Mutating a minibinder against a DUF2147 domain-containing protein

Our target is a DUF2147 domain-containing protein: MKISLKSISVGVALSTLSVAAMAADPIVGTWQTYEDNQPKAQVQISQTGSTFTGKIVAGNTEKAKSFVGKTVLTGVKAQGNGKYAGKAKDPRWGFGLGANISVSGSTLTLSVPVKGSQTWKKIK

We start from this 86-residue minibinder: SEEEEDALAEEADVAFSEEDLHGILAFGQRHRKDFRDFRKTGKSTNPDFSDKDLRDLFLFLKVARKVAEKRGKTEVAAKFAEIINN

Predicted complex (target, then binder):
Amino acid sequence: MKISLKSISVGVALSTLSVAAMAADPIVGTWQTYEDNQPKAQVQISQTGSTFTGKIVAGNTEKAKSFVGKTVLTGVKAQGNGKYAGKAKDPRWGFGLGANISVSGSTLTLSVPVKGSQTWKKIK
Amino acid sequence: SEEEEDALAEEADVAFSEEDLHGILAFGQRHRKDFRDFRKTGKSTNPDFSDKDLRDLFLFLKVARKVAEKRGKTEVAAKFAEIINN
């Protein structure tokens, strides 16, 4: 005597609904930095709560590669209209300075007192 | 130029927190030998810093000194001046 079994296929549809609710902030991603118009390092900006952090994940020079893993943006918070403020750090210096960031499309402009501004381009 | 430094100090006085000033001062004090060597010879003796790096960092020290003066932080400004001049 054999008993027929019914298949269940409902679980696949439910797994797709949980992902659609979150959009990444425009600043989140990987950004190419430049020095003297030459690629220098890649900085990954990620979000934890309302705070953004930037970390070197690749270097275009041997010196920049030596800083992979170092944090270069800390305490960054959104101010609206594609603007952010926080601290920018040079890994050699051991101190940070207040910095203003503006993001428009794939372009990030970082402004630091005395150092001036620099432009980063989004890679991913 | 002195005029360029004054303009940068006006910008920095708006932007530098007290924490920023103390961080720059601590860096200058930690690397006092590097700045002294560079001032004497025009060349960096620390492999972590190029000649250009030290020139730029000297500018930071000079600007930070002016900000400290503008804020009436006479002792802090004197500490910056000691690094810059000695």
């Amino acid at each position: 005597m054999k008993i027929s079994l019914k298949s269940i296929s409902v679980g696949v549809a439910l797994s797709t609904l949980s992902v659609a609710a979150m959009a990444a902030d425009p600043i989140v991603g990987t950004w190419q930095t430049y020095e003297d118009n030459q690629p220098k390092a890649q900085v990954q900006i990620s979000q934890t709560g309302s705070t953004f952090t930037g970390k070197i994940v690749a270097g275009n020079t041997e010196k920049a590669k030596s800083f992979v893993g170092k944090t270069v943006l800390t305490g960054v918070k959104a101010q609206g209209n594609g603007k952010y403020a926080g601290k920018a750090k040079d890994p050699r210096w051991g101190f940070g300075l207040g910095a203003n960031i503006s993001v428009s499309g794939s372009t990030l402009t970082l402004s630091v007192p005395v150092k001036g501004s620099q432009t980063w381009k989004k890679i991913k | 130029s002195e005029e360029e430094e004054d303009a940068l100090a006006e910008e920095a006085d708006v932007a530098f927190s007290e924490e920023d000033l103390h961080g720059i001062l601590a860096f200058g004090q930690r690397h006092r030998k590097d700045f002294r060597d560079f001032r004497k010879t025009g060349k960096s003796t620390n492999p972590d810093f190029s000649d250009k790096d030290l020139r730029d960092l000297f500018l930071f020290l000079k600007v930070a000194r002016k900000v400290a003066e503008k804020r009436g932080k006479t002792e802090v400004a004197a500490k910056f001046a000691e690094i810059i001049n000695n």

Every structure and outcome here comes from computed predictions of the interface, and nothing is measured.

1. The starting design is the current lead, and we try F16I with D53E. The binder's loop residue F16 rests against target L97 and P113, while D53, in helix 3, forms a salt bridge with target R92. I'd call the pair neutral for predicted binding. I16 keeps only L97, and E53 keeps the bridge but approaches the target's negative E35. Small gains and losses may cancel, and the lead stands.

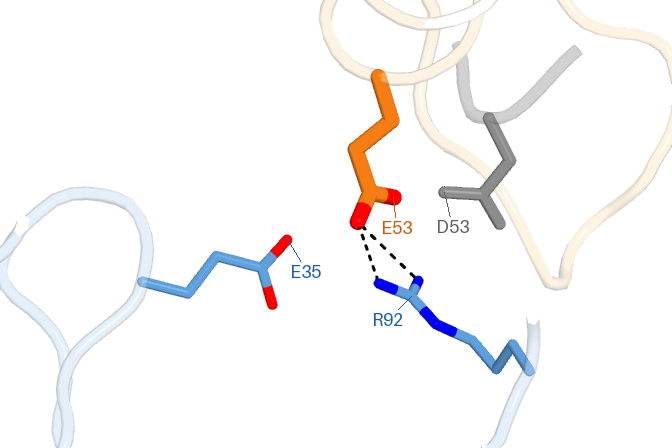
D53E beside target E35 and R92, with the old side chain gray, the new one orange and target residues blue. Here and below, any dashes link polar atoms that lie close in one sampled model; the text follows the consensus of the predictions, so the two can differ.

2. Next come D20R and I24V in helix 2. D20 pairs with target K87 and touches L97, and I24 lies against target F95. For this binder, the mutations hinder predicted binding. The mutant has no reliable placement on the target, but putting a positive charge opposite K87 plausibly turns attraction into repulsion.

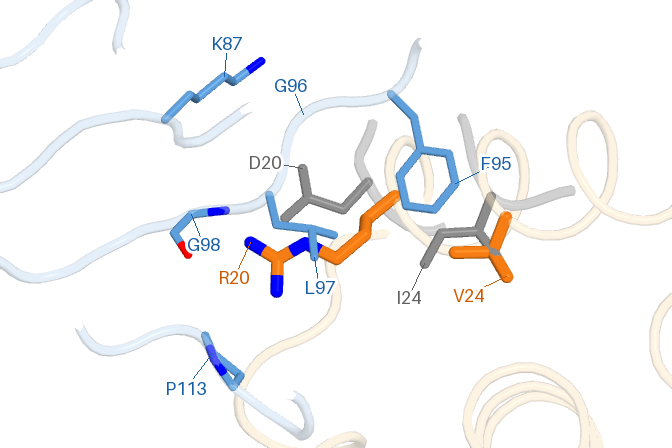
D20R and I24V with target K87, F95 and L97.

3. Now we combine I24V with D53R, changing the residues that meet target F95 and R92. This mutant is predicted to bind more loosely than the current lead. V24 still reaches F95. R53 finds a salt bridge with target E35, but sits near the target's positive R92 and K115, whose repulsion may outweigh it.

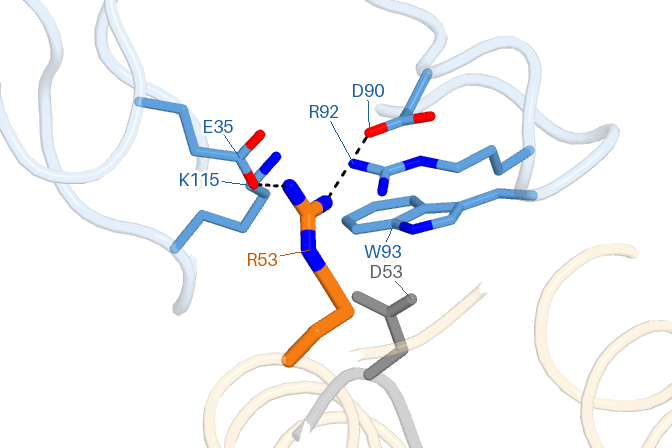
D53R among target E35, R92 and K115.

4. F16M and D53L replace the ring against target L97 and P113 and the acid paired with target R92. It seems the pair is inconsequential for predicted binding. M16 holds only L97, while L53 leans on target W93. So the salt bridge looks dispensable here, perhaps because hydrophobic contact compensates.

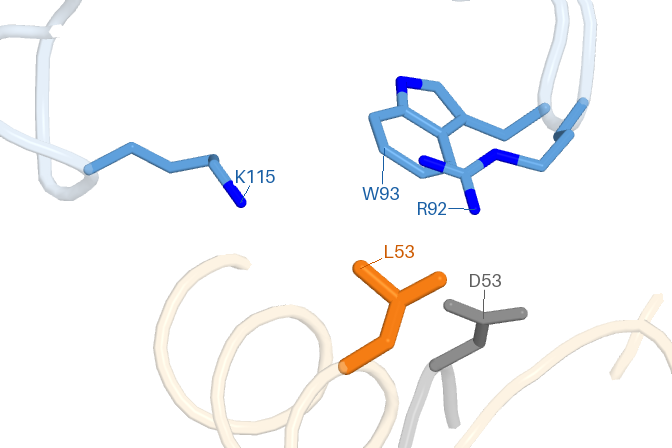
D53L with target R92, W93 and K115.

5. G23S adds a small polar side chain in helix 2, where glycine only grazes target F95. The predicted outcome is essentially no change in affinity. Serine also just brushes F95, suggesting a peripheral position. Elsewhere, binder L8 gains contact with target V114, and binder R30 loses its hydrogen bond to target W93.

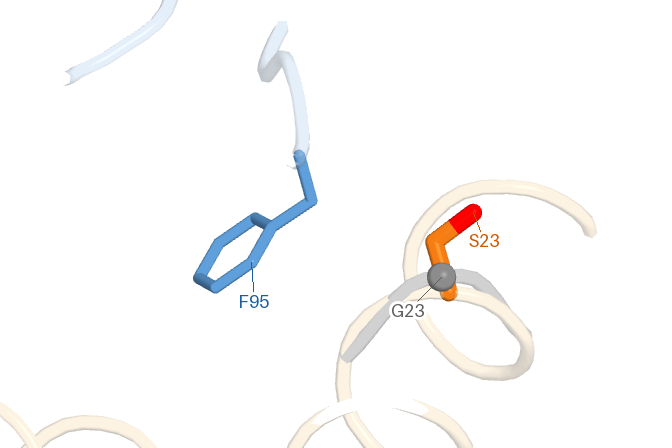
G23S beside target F95.

6. Take A15V in the loop and V63R in helix 3, where the old residues touch target P113 and V114, respectively. With these mutations, computed affinity falls. Both contacts survive, and R63 adds a hydrogen bond to the V114 backbone. But binder F16, D20 and R30 each lose a contact, so the larger side chains may unsettle the wider fit.

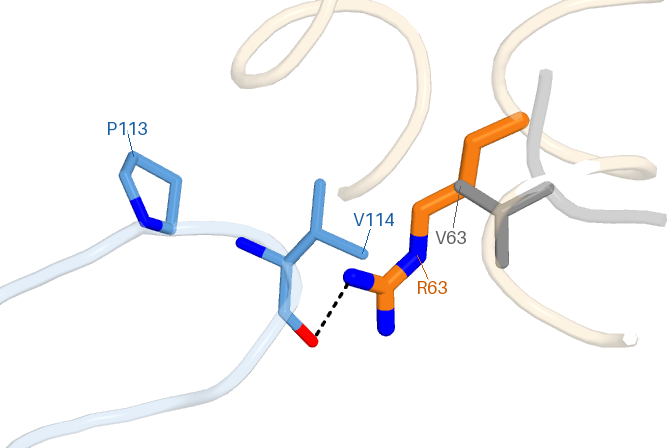
V63R with target P113 and V114.

7. Here is F16I alone, removing the ring that meets target L97 and P113. I'd call it neutral for modelled binding. I16 retains L97, and although binder D20 and F60 shed some packing, binder D48 gains a backbone hydrogen bond to target R92. A sizeable hydrophobic residue seems sufficient at 16.

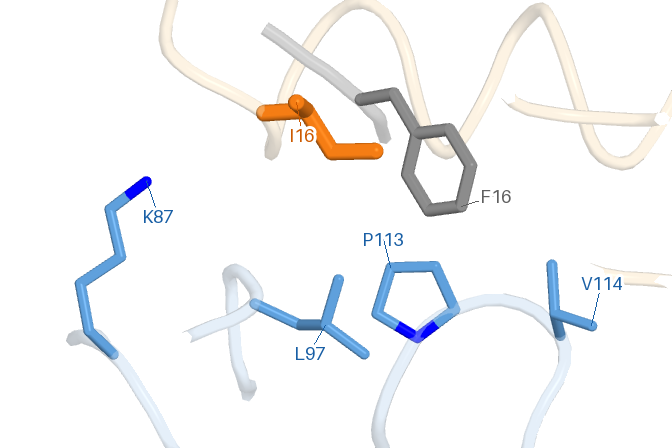
F16I with target K87, L97, P113 and V114.

8. F16V shrinks that same residue by target L97 and P113, and I24D puts an acid where isoleucine meets target F95. For this binder, the pair is predicted to hinder binding. No dependable bound arrangement emerges. I suspect the cost of burying a charge against an aromatic ring, though valine may also be too small.

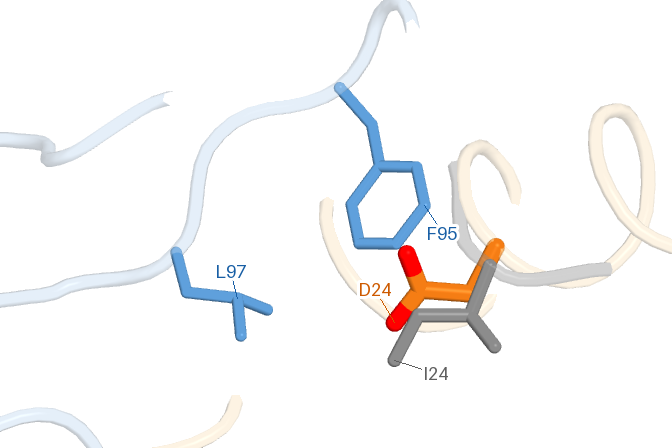
I24D laid onto the earlier design's pose, beside target F95 and L97.

9. Still working from the starting design, we try I24L and F49Y. I24 contacts target F95, while loop residue F49 hardly reaches target R92 and W93. The mutant is predicted to bind more tightly and becomes the current lead. L24 keeps F95, and Y49 rests on R92 and hydrogen-bonds to its backbone. Binder L8, E11 and D20 also gain contacts. Tyrosine's hydroxyl offers an explanation, but we can't separate the two mutations.

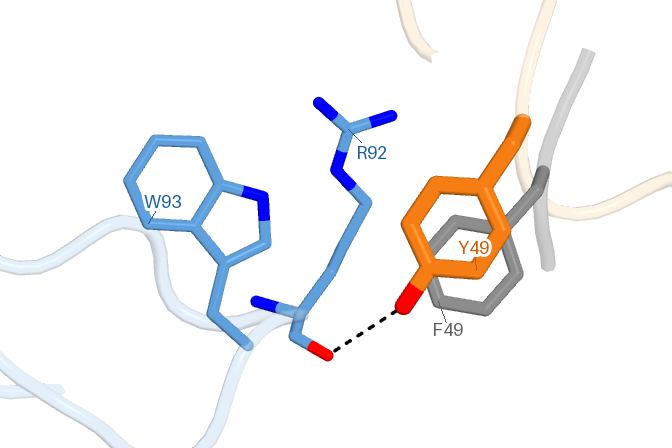
F49Y beside target R92 and W93.

10. Now consider R30K and D53P. R30, in helix 2, hydrogen-bonds to the backbone of target W93, and D53 pairs with target R92. It seems this combination is strongly unfavorable to predicted binding. Neither new residue keeps a stable contact, and binder E19 loses a salt bridge to target K87. Proline may distort helix 3, and lysine may not reproduce arginine's hydrogen-bond geometry.

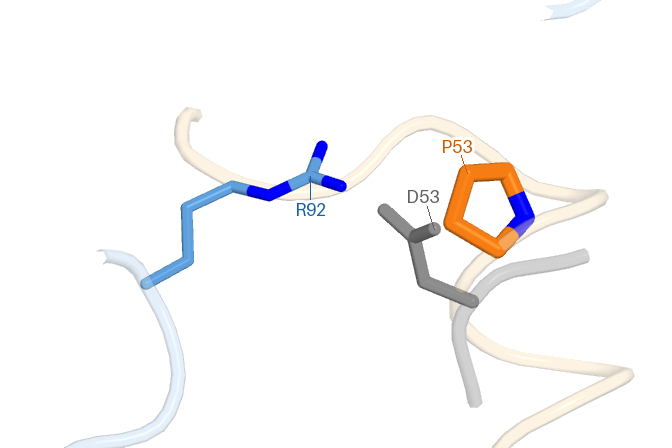
D53P beside target R92.

11. A15L enlarges the loop alanine that touches target P113. The predicted outcome is a gain of affinity, so we carry it forward. L15 spans target G98 and P113; meanwhile binder D56 gains packing against target K115, and binder V63 leaves target V114. This mutation stands alone and earns the credit, probably because leucine covers surface that alanine cannot reach.

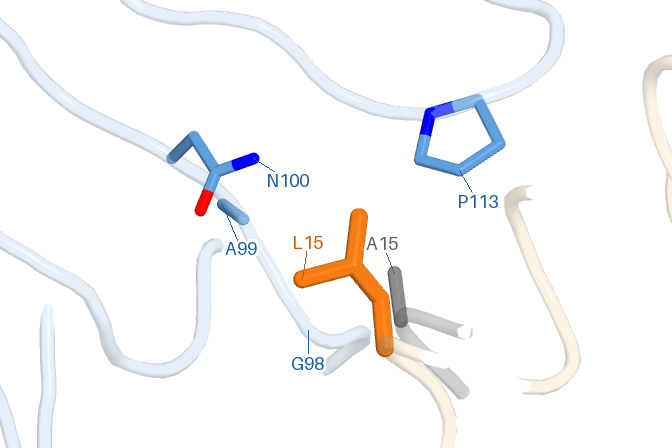
A15L with target G98, A99, N100 and P113.

12. D20Q and D53Y remove two acids. D20 now pairs with target K87, touches L97 and hydrogen-bonds to the G98 backbone, while D53 pairs with target R92. With these mutations, expected affinity falls sharply. The complex is too uncertain to read contacts from. Since leucine is tolerated at 53, I suspect the loss of D20, although tyrosine's bulk could also matter.

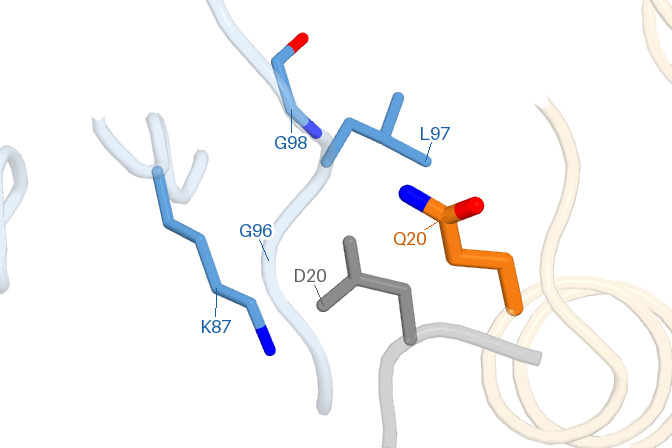
D20Q with target K87, G96, L97 and G98.

13. In helix 3 we try D56E and F60L. D56 forms a salt bridge with target K115, and F60 touches target W93, L97, V112, V114 and K115. I'd call this pair a predicted winner, and it becomes the current lead. E56 keeps the bridge, while L60 keeps just L97 and V114. Those contacts don't explain the gain. The binder may settle differently, since its L15 reaches target N100 and its V63 regains V114.

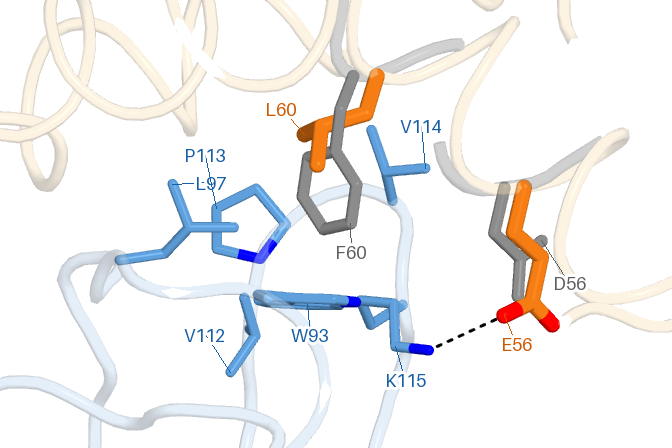
F60L and D56E with target W93, L97, V114 and K115.

14. L8K and D53R introduce two positive charges. L8, in helix 1, lies against target V114, and D53 still pairs with target R92. For this binder, the mutations greatly hinder computed binding. K8 keeps its contact, and R53 again bridges to target E35 while approaching R92 and K115. Repulsion is again plausible, and lysine may suit the nonpolar V114 poorly.

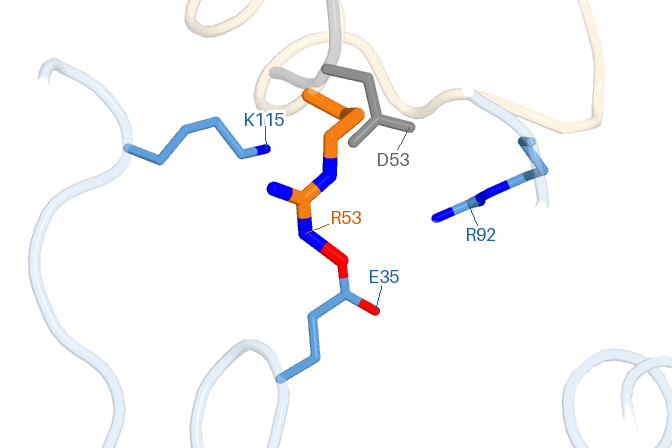
D53R with target E35, R92 and K115.

15. A12L enlarges a helix 1 residue touching target P113, and D53E lengthens the acid facing target R92. The mutant is predicted to bind more tightly than the current lead, and replaces it. L12 contacts P113 as binder L15 and F16 release it. E53 keeps its bridge despite nearby target E35, and binder D20 gains a hydrogen bond to the target's G96 backbone. D53E looks neutral alongside F16I, which hints at A12L, but neither is tested alone.

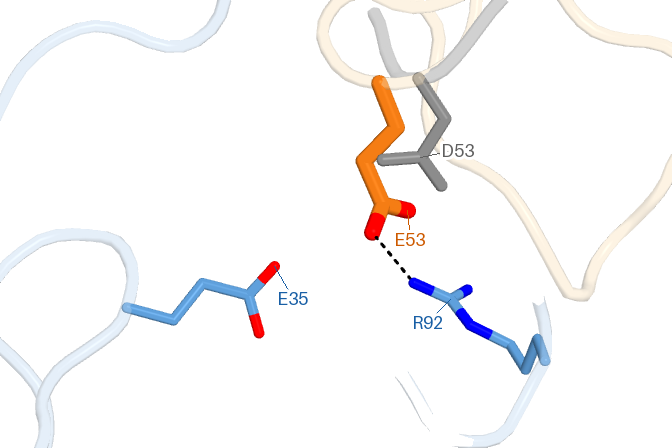
D53E beside target E35 and R92.

16. R30Y and L57K change two partners of target W93: R30 hydrogen-bonds to its backbone, and L57, in helix 3, rests against it. It seems the pair is very unfavorable to predicted binding. Y30 makes no lasting contact, and K57 trades W93 for a salt bridge with target D90. That bridge probably cannot repay the loss of both holds on the tryptophan.

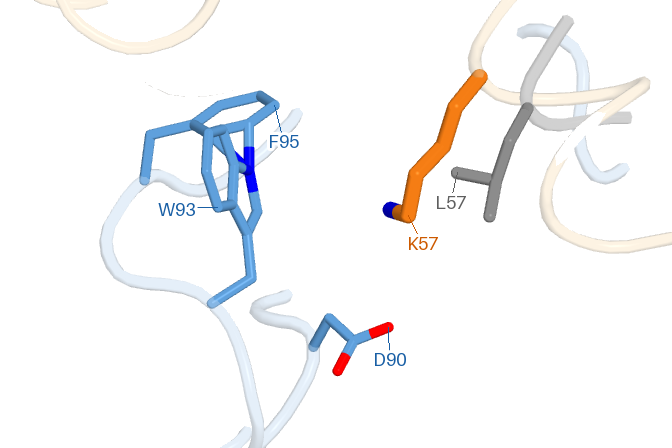
L57K with target D90, W93 and F95.

The best design overall is mutant 15, carrying A12L, A15L, I24L, F49Y, D53E, D56E and F60L. Its predicted binding is far better than the starting design's, and its interface is confidently modelled.

Here is its sequence: SEEEEDALAEELDVLFSEEDLHGLLAFGQRHRKDFRDFRKTGKSTNPDYSDKELRELFLLLKVARKVAEKRGKTEVAAKFAEIINN

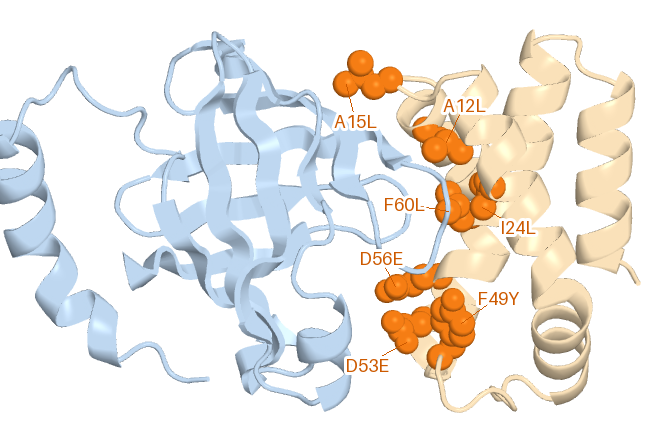
The whole final complex, with the target pale blue, the binder pale orange and side chains that differ from the start as orange spheres.

So what does this target want? The predictions favor broad hydrophobic coverage. Binder L24, F27 and L57 cover the target's aromatic W93 and F95; binder F16 and L60 meet target L97; and binder L8, L12 and L59 cover target P113 and V114. Leucine is favored over alanine at binder position 15, beside target G98, while position 16 also accepts isoleucine or methionine.

Around that patch, the predictions favor acids at binder positions 20, 53 and 56, facing target K87, R92 and K115, although leucine can serve at 53. They also favor designs with binder R30 bonded to the backbone of target W93, and binder Y49 against target R92.

They argue against positive charge at binder positions 8, 20, 53, 57 and 63, an acid at 24, proline in helix 3, and giving up D20 or R30. Each of those warnings comes from paired mutations, so the blame on any single residue remains an inference.